The target is a Panacea domain-containing protein from Bacillota.

Target sequence: MESNIRSAIDVSRYIINECHKQNLSISNLKLQKLLYFAQGYSLALTDTPLFYNEIEAWDFGPVVPEVYREYKMFGANEIPIIDSYYDIDFDSENFLSEIKFDDNIFNDNQKLIMNAVVKQFGKFTANDLVNITHRQSPWKDSYKINKNISKDKIKTFFNQYRMRNS

Starting binder: DDDDDDDDDLFSFFLSDEFKSFMSSKMLEAKASGNRDTLRRQINFFASLLSPFISPEAFLSYIRSISASL

Folding the sequences together gives this model.
Amino acid sequence: MESNIRSAIDVSRYIINECHKQNLSISNLKLQKLLYFAQGYSLALTDTPLFYNEIEAWDFGPVVPEVYREYKMFGANEIPIIDSYYDIDFDSENFLSEIKFDDNIFNDNQKLIMNAVVKQFGKFTANDLVNITHRQSPWKDSYKINKNISKDKIKTFFNQYRMRNS
Amino acid sequence: DDDDDDDDDLFSFFLSDEFKSFMSSKMLEAKASGNRDTLRRQINFFASLLSPFISPEAFLSYIRSISASL
């Protein structure tokens, strides 16, 4: 099976934009839960993580700290659609470059997983998703015990959990 | 109407000397430390706020003009 593990920040841009395509709101807290579900289904269905970043067990459920920091300035507000984003290269003559959002960095299986996660869970509020994840063993067995929610705990839980065909 | 007034206030802030000083300070801090992540996040946040009002090309040119004055 071909590996195509991405950064959680790349995945976050896809999920944000997919929520907008489906006319669903998206905030930093909700995004963290959708990332957790997307990683879980990727591990269960493909035996491969969707992203290489670790998921931590925080007070408000599973969090990818790098993505939390990326969108922290939005607070609880909606994150707008991301058509372009910017990178800094001090070694470049241009200092700052614009990068167009490009979903072709993901393969078809990754897109199917992310689209299905948004369709199934994107209708919930952030608070609903927090409550859901608080009841699941990966968070419960990690919170205040381990910094990270291990990929093994996540995979084991999601192997028992089936996404409805839609 | 009301949204237009709020948008004008937001836009005039990003053109203000206060914003330029803030960005200049963050650019110098990032260059001195070698840590680009905080600055990159801030630039992307401001780009997101301004995206309904200015093109990515105009935003890029504006931020580059601030960096060029350092």

Every structure and binding outcome here is computed, with each verdict drawn from a predicted interface rather than a measurement.

## Variant 1

We begin by swapping Ile43 to Arg in the binder's third helix, where isoleucine rests against the target's Tyr86, Ile88 and Leu96. Predicted binding is sharply reduced. No reliable pose emerges, probably because this greasy patch cannot accommodate a charge. The starting design remains our template.

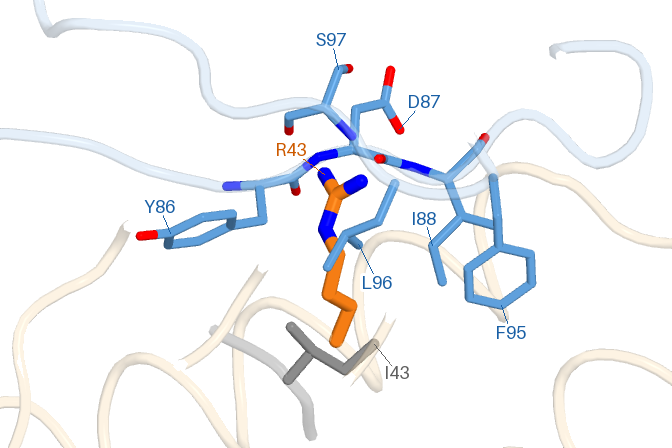
Ile43 to Arg, overlaid on the earlier pose near target Tyr86, Ile88 and Leu96, with the old side chain gray, the new one orange and target residues blue. Each close-up shows one of several predicted models, with close polar atoms joined by dashes; the discussion ignores those that don't recur across predictions.

## Variant 2

On the same helix, we swap Phe45 to Leu. The ring lies against the target's Met73 and Phe74. The modelled interaction gets weaker. Leucine reaches both, but binder Gln42 loses Met73 and Ser48 loses Phe74, suggesting that a smaller side chain supports this patch less well.

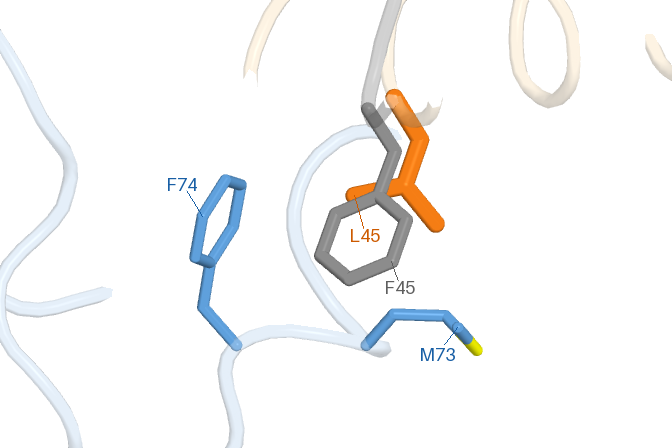
Phe45 to Leu, beside target Met73 and Phe74.

## Variant 3

Next come Asn44 to Leu and, in the fourth helix, Leu60 to Trp and Ser67 to Phe. On the target, Asn44 hydrogen-bonds to Tyr86's backbone, Leu60 touches Tyr86 and Leu96, and Ser67 meets Phe95. The result is a predicted loss. The pose shifts, and Leu44 sits against target Glu70, unable to make that hydrogen bond. Either this or the added bulk could be responsible.

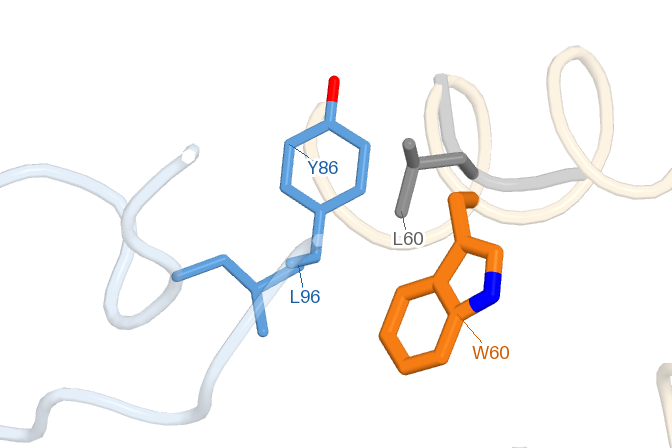
Leu60 to Trp near target Tyr86 and Leu96, with the old binder overlaid on the new pose.

## Variant 4

Now we try Phe45 to Tyr, again facing the target's Met73 and Phe74. Predicted binding is improved. The contacts stay the same and do not explain the gain, though tyrosine keeps the ring that leucine lacks. This becomes the template.

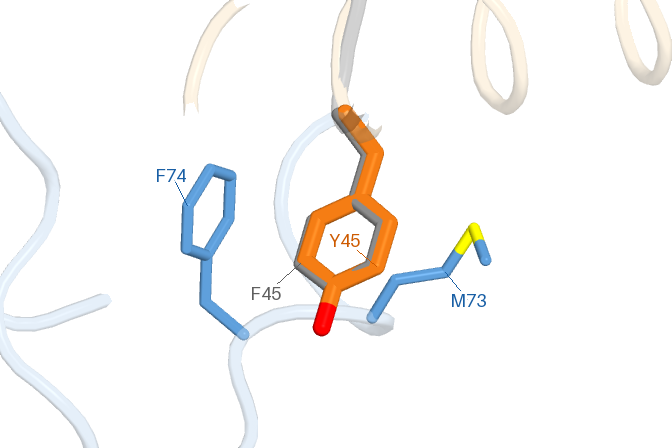
Phe45 to Tyr, beside target Met73 and Phe74.

## Variant 5

Here we combine Ala30 to Val, Arg40 to Ile and Ile43 to Arg. Ala30, in the second helix, touches target Phe90; Arg40 forms a salt bridge with target Glu70; Ile43 occupies the greasy patch. The design is predicted to bind far worse. It has no dependable pose, and Arg43 alone may be enough to explain that.

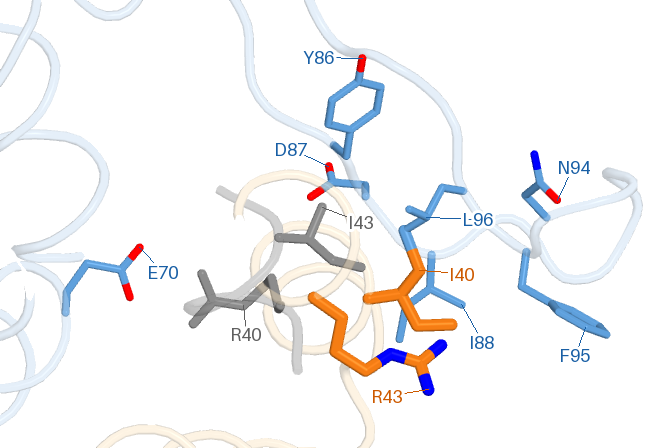
Arg40 to Ile and Ile43 to Arg, near target Glu70, Tyr86, Ile88 and Leu96.

## Variant 6

Take Arg40 to Val on its own. Besides pairing with target Glu70, the arginine brushes Asp87 and Ile88 and lies near the like-charged Arg13. We see a large predicted loss. Valine touches only Ile88, which binder Arg36 stops touching. The salt bridge apparently outweighs any repulsion from Arg13.

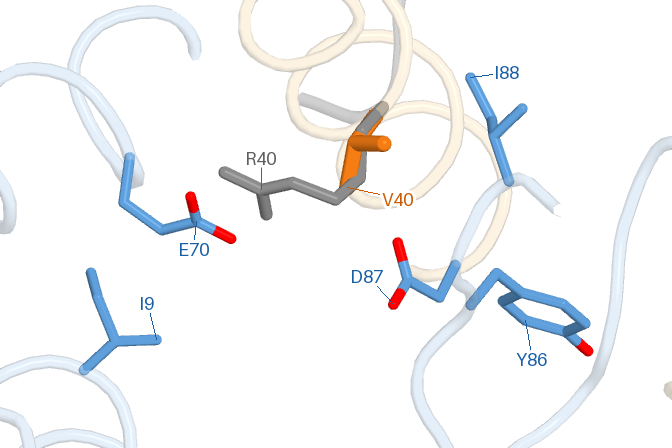
Arg40 to Val, near target Glu70, Asp87 and Ile88.

## Variant 7

The swaps are Arg36 to Lys, Arg41 to Glu, Pro56 to Ser and Leu60 to Gln. On the target, Arg36 bonds to Ile88's backbone, Arg41 pairs with Glu70 near Arg69, Pro56 touches Glu98, and Leu60 meets Tyr86 and Leu96. The modelled interaction gets much weaker. No trustworthy pose is found. Glu41 is a plausible culprit, since it would replace attraction to Glu70 with repulsion.

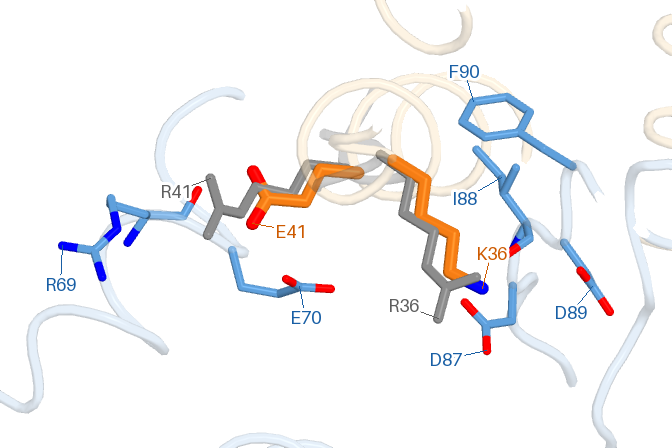
Arg36 to Lys and Arg41 to Glu, overlaid on the earlier pose near target Arg69, Glu70 and Ile88.

## Variant 8

We pair Arg36 to Lys with Arg40 to Tyr and Ser48 to Ala. Arg36 contacts the target's Ile88 and Phe90, Arg40 its Glu70, and Ser48 its Phe74 and Pro80. Predicted binding is greatly reduced. Lys36 and Ala48 keep those partners, while Tyr40 hydrogen-bonds to target Arg13 and Glu70. Neutral hydrogen bonds may be a poor substitute for the salt bridge.

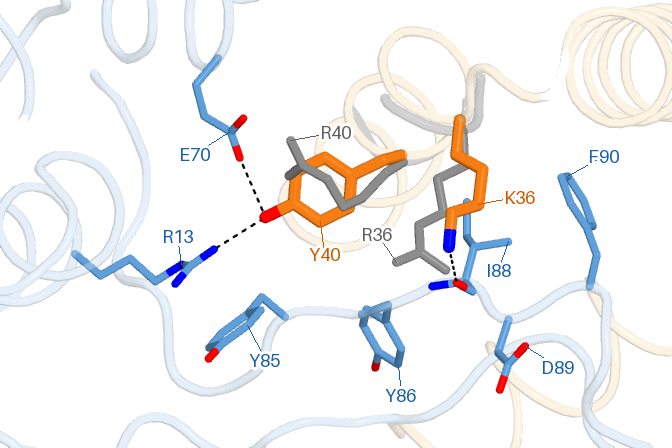
Arg40 to Tyr and Arg36 to Lys, near target Arg13, Glu70, Ile88 and Phe90.

## Variant 9

What about Arg36 to Lys alone? The arginine hydrogen-bonds to the backbone of target Ile88 and leans on Ile88 and Phe90. Predicted binding is essentially unchanged. Lysine, also long and positive, does the same jobs, so the previous loss probably came from the other swaps. We keep the template.

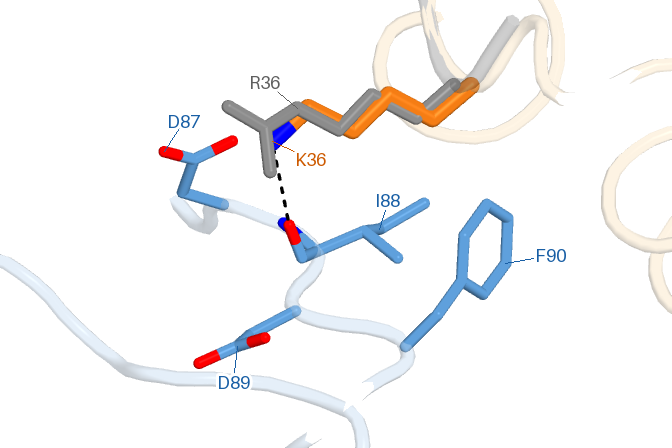
Arg36 to Lys, beside target Ile88 and Phe90.

## Variant 10

This variant carries Arg36 to Tyr, Tyr45 to His and Pro56 to Leu. Their target partners are, respectively, Ile88 and Phe90, Met73 and Phe74, and Glu98. The predicted loss is large. Without a credible pose we cannot assign blame, though tyrosine might miss the backbone bond and histidine offers a smaller, more polar ring.

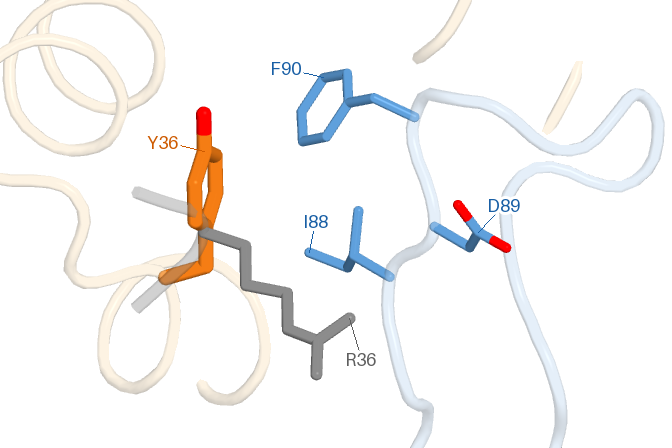
Arg36 to Tyr, near target Ile88, Asp89 and Phe90.

## Variant 11

Now come Ser48 to Leu, Leu49 to Arg, Pro56 to Ser and Ser67 to Tyr. Ser48 touches target Phe74 and Pro80, Leu49 has no lasting partner, Pro56 touches target Glu98, and Ser67 meets target Phe95. The modelled interaction gets stronger.

On the target, Leu48 additionally reaches Ile82, Arg49 lies against Phe74, Ser56 hydrogen-bonds to Glu98, and Tyr67 spans Phe90 and Phe95. Broader coverage of hydrophobic surface probably helps, but no single swap can claim the credit. All four enter the template.

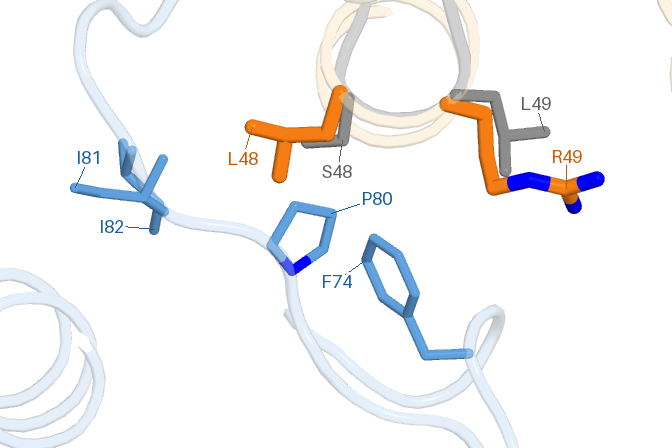
Ser48 to Leu and Leu49 to Arg, near target Phe74, Pro80 and Ile82.

## Variant 12

We revisit Arg36 to Lys in this template, where the arginine contacts only target Ile88. The modelled interaction holds about steady. Lysine preserves both the contact and the backbone hydrogen bond, so the two seem interchangeable. The template stays.

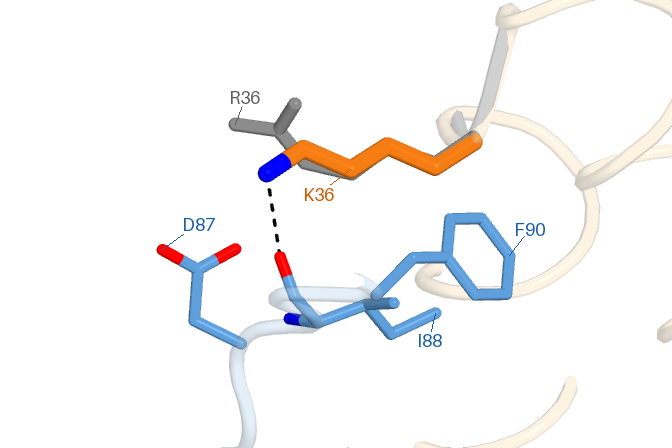
Arg36 to Lys, near target Asp87, Ile88 and Phe90.

## Variant 13

Consider Arg40 to His, Gln42 to Arg, Leu60 to Thr and Tyr67 to Met. On the target, Arg40 pairs with Glu70, Gln42 touches Met73, Leu60 meets Tyr86 and Leu96, and Tyr67 covers Phe90 and Phe95. This design is predicted to bind much worse.

Arg42 keeps Met73, but the salt bridge from position 40 is gone, Thr60 only grazes its partners, and Met67 misses Phe90. The binder's second helix also loses its contacts with Phe90 and Phe95. These losses probably add up.

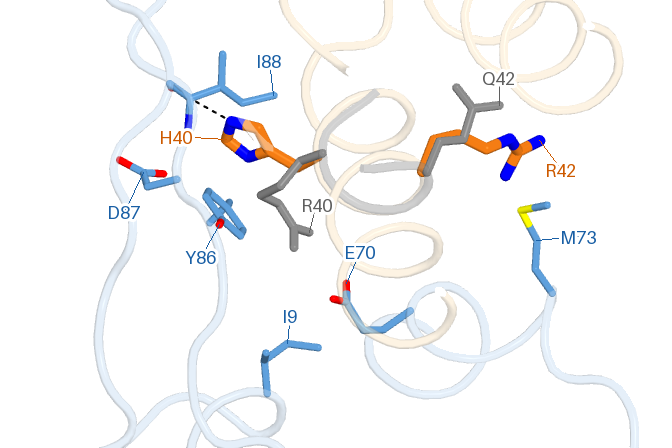
Arg40 to His and Gln42 to Arg, near target Glu70, Met73 and Ile88.

## Variant 14

Here we make Arg36 to Lys, Gln42 to Ile and Leu60 to Gln. The old residues touch the target at Ile88, at Met73, and at Tyr86 and Leu96, respectively. We get a predicted gain.

Ile42 gives Met73 a hydrophobic neighbour, while Gln60 keeps leucine's contacts and adds hydrogen bonds to target Tyr86 and Glu98. Since Lys36 alone makes little difference, one or both of these likely account for the gain. All three join the template.

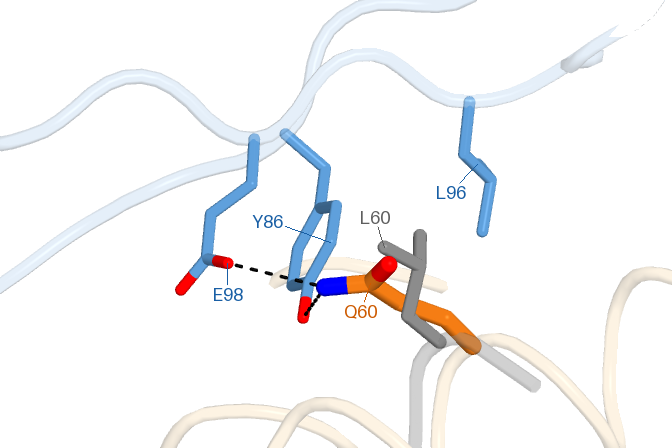
Leu60 to Gln, beside target Tyr86, Leu96 and Glu98.

## Variant 15

We swap Met27 to Ile, Ala30 to Leu and Tyr45 to Val. Met27 touches target Phe95, Ala30 target Phe90, and Tyr45 target Met73 and Phe74. Predicted binding is reduced. Ile27 loses steady contact, Leu30 hardly reaches Phe90, and binder Lys36 loses its backbone bond. Val45 keeps its partners, but the missing ring may contribute, as it seems to with leucine.

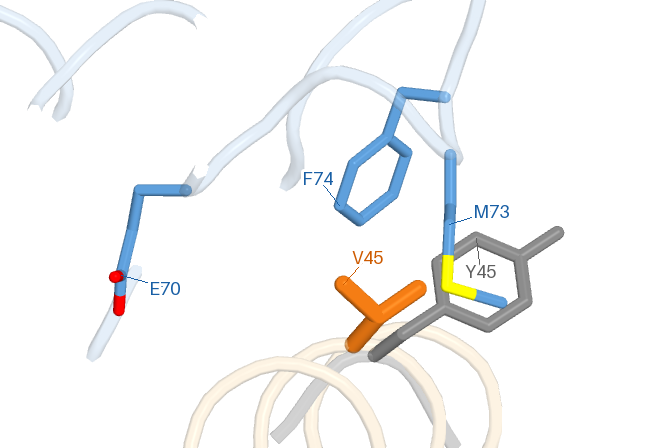
Tyr45 to Val, near target Glu70, Met73 and Phe74.

## Variant 16

The swaps here are Leu39 to Met, Arg40 to Gln, Ile43 to Leu and Tyr45 to Asp. On the target, Leu39 meets Ile88 and Phe90, Arg40 pairs with Glu70, Ile43 contacts Tyr86, Ile88 and Leu96, and Tyr45 covers Met73 and Phe74. The modelled interaction becomes far weaker.

Met39 adds Phe95 and Gln40 bonds to Ile88's backbone, but Leu43 retains only Ile88 and Asp45 only Met73. Neither position 40 nor binder Arg41 now forms a salt bridge with Glu70. Lost charge pairing and thinner packing probably both matter.

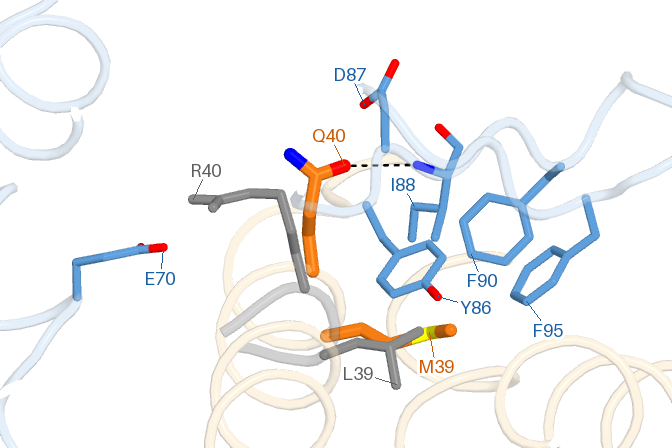
Arg40 to Gln and Leu39 to Met, near target Glu70, Ile88, Phe90 and Phe95.

## What the target wants

The best design overall is variant 14, which is predicted to bind far better than the start.

Final binder: DDDDDDDDDLFSFFLSDEFKSFMSSKMLEAKASGNKDTLRRIINYFALRLSPFISSEAFQSYIRSIYASL

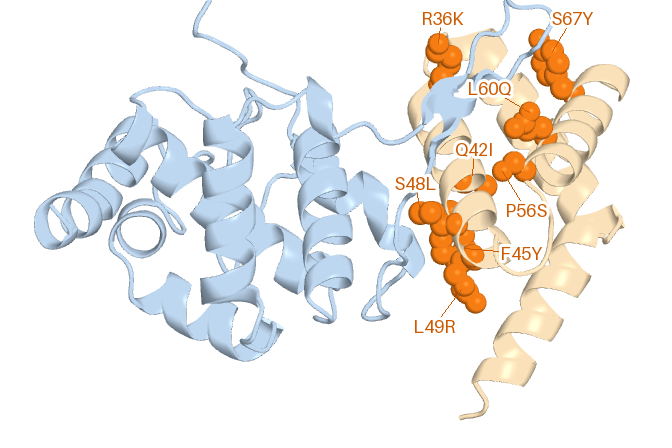
The whole final complex, with the target pale blue, the binder pale orange and side chains that differ from the start as orange spheres.

The predictions favor a hydrophobic face with well-placed polar partners. The binder's third helix carries much of it: Ile43 against the target's Tyr86, Ile88 and Leu96, a large aromatic at 45 against Met73 and Phe74, with tyrosine the best tried, and Arg40 paired with Glu70. Binder Arg41 and Asn44 look worth keeping too, though neither is tested alone. Position 36 accepts arginine or lysine for bonding to the target backbone.

With evidence only from combined swaps, the predictions also favor binder Ile42, Leu48 and Arg49 along the target's Met73 and Phe74 patch, Tyr67 across its Phe90 and Phe95, and Ser56 and Gln60 as hydrogen-bond partners for its Glu98.

They argue against putting arginine at binder position 43, giving up the large ring at 45, or replacing Arg40, even with a residue that makes hydrogen bonds of its own.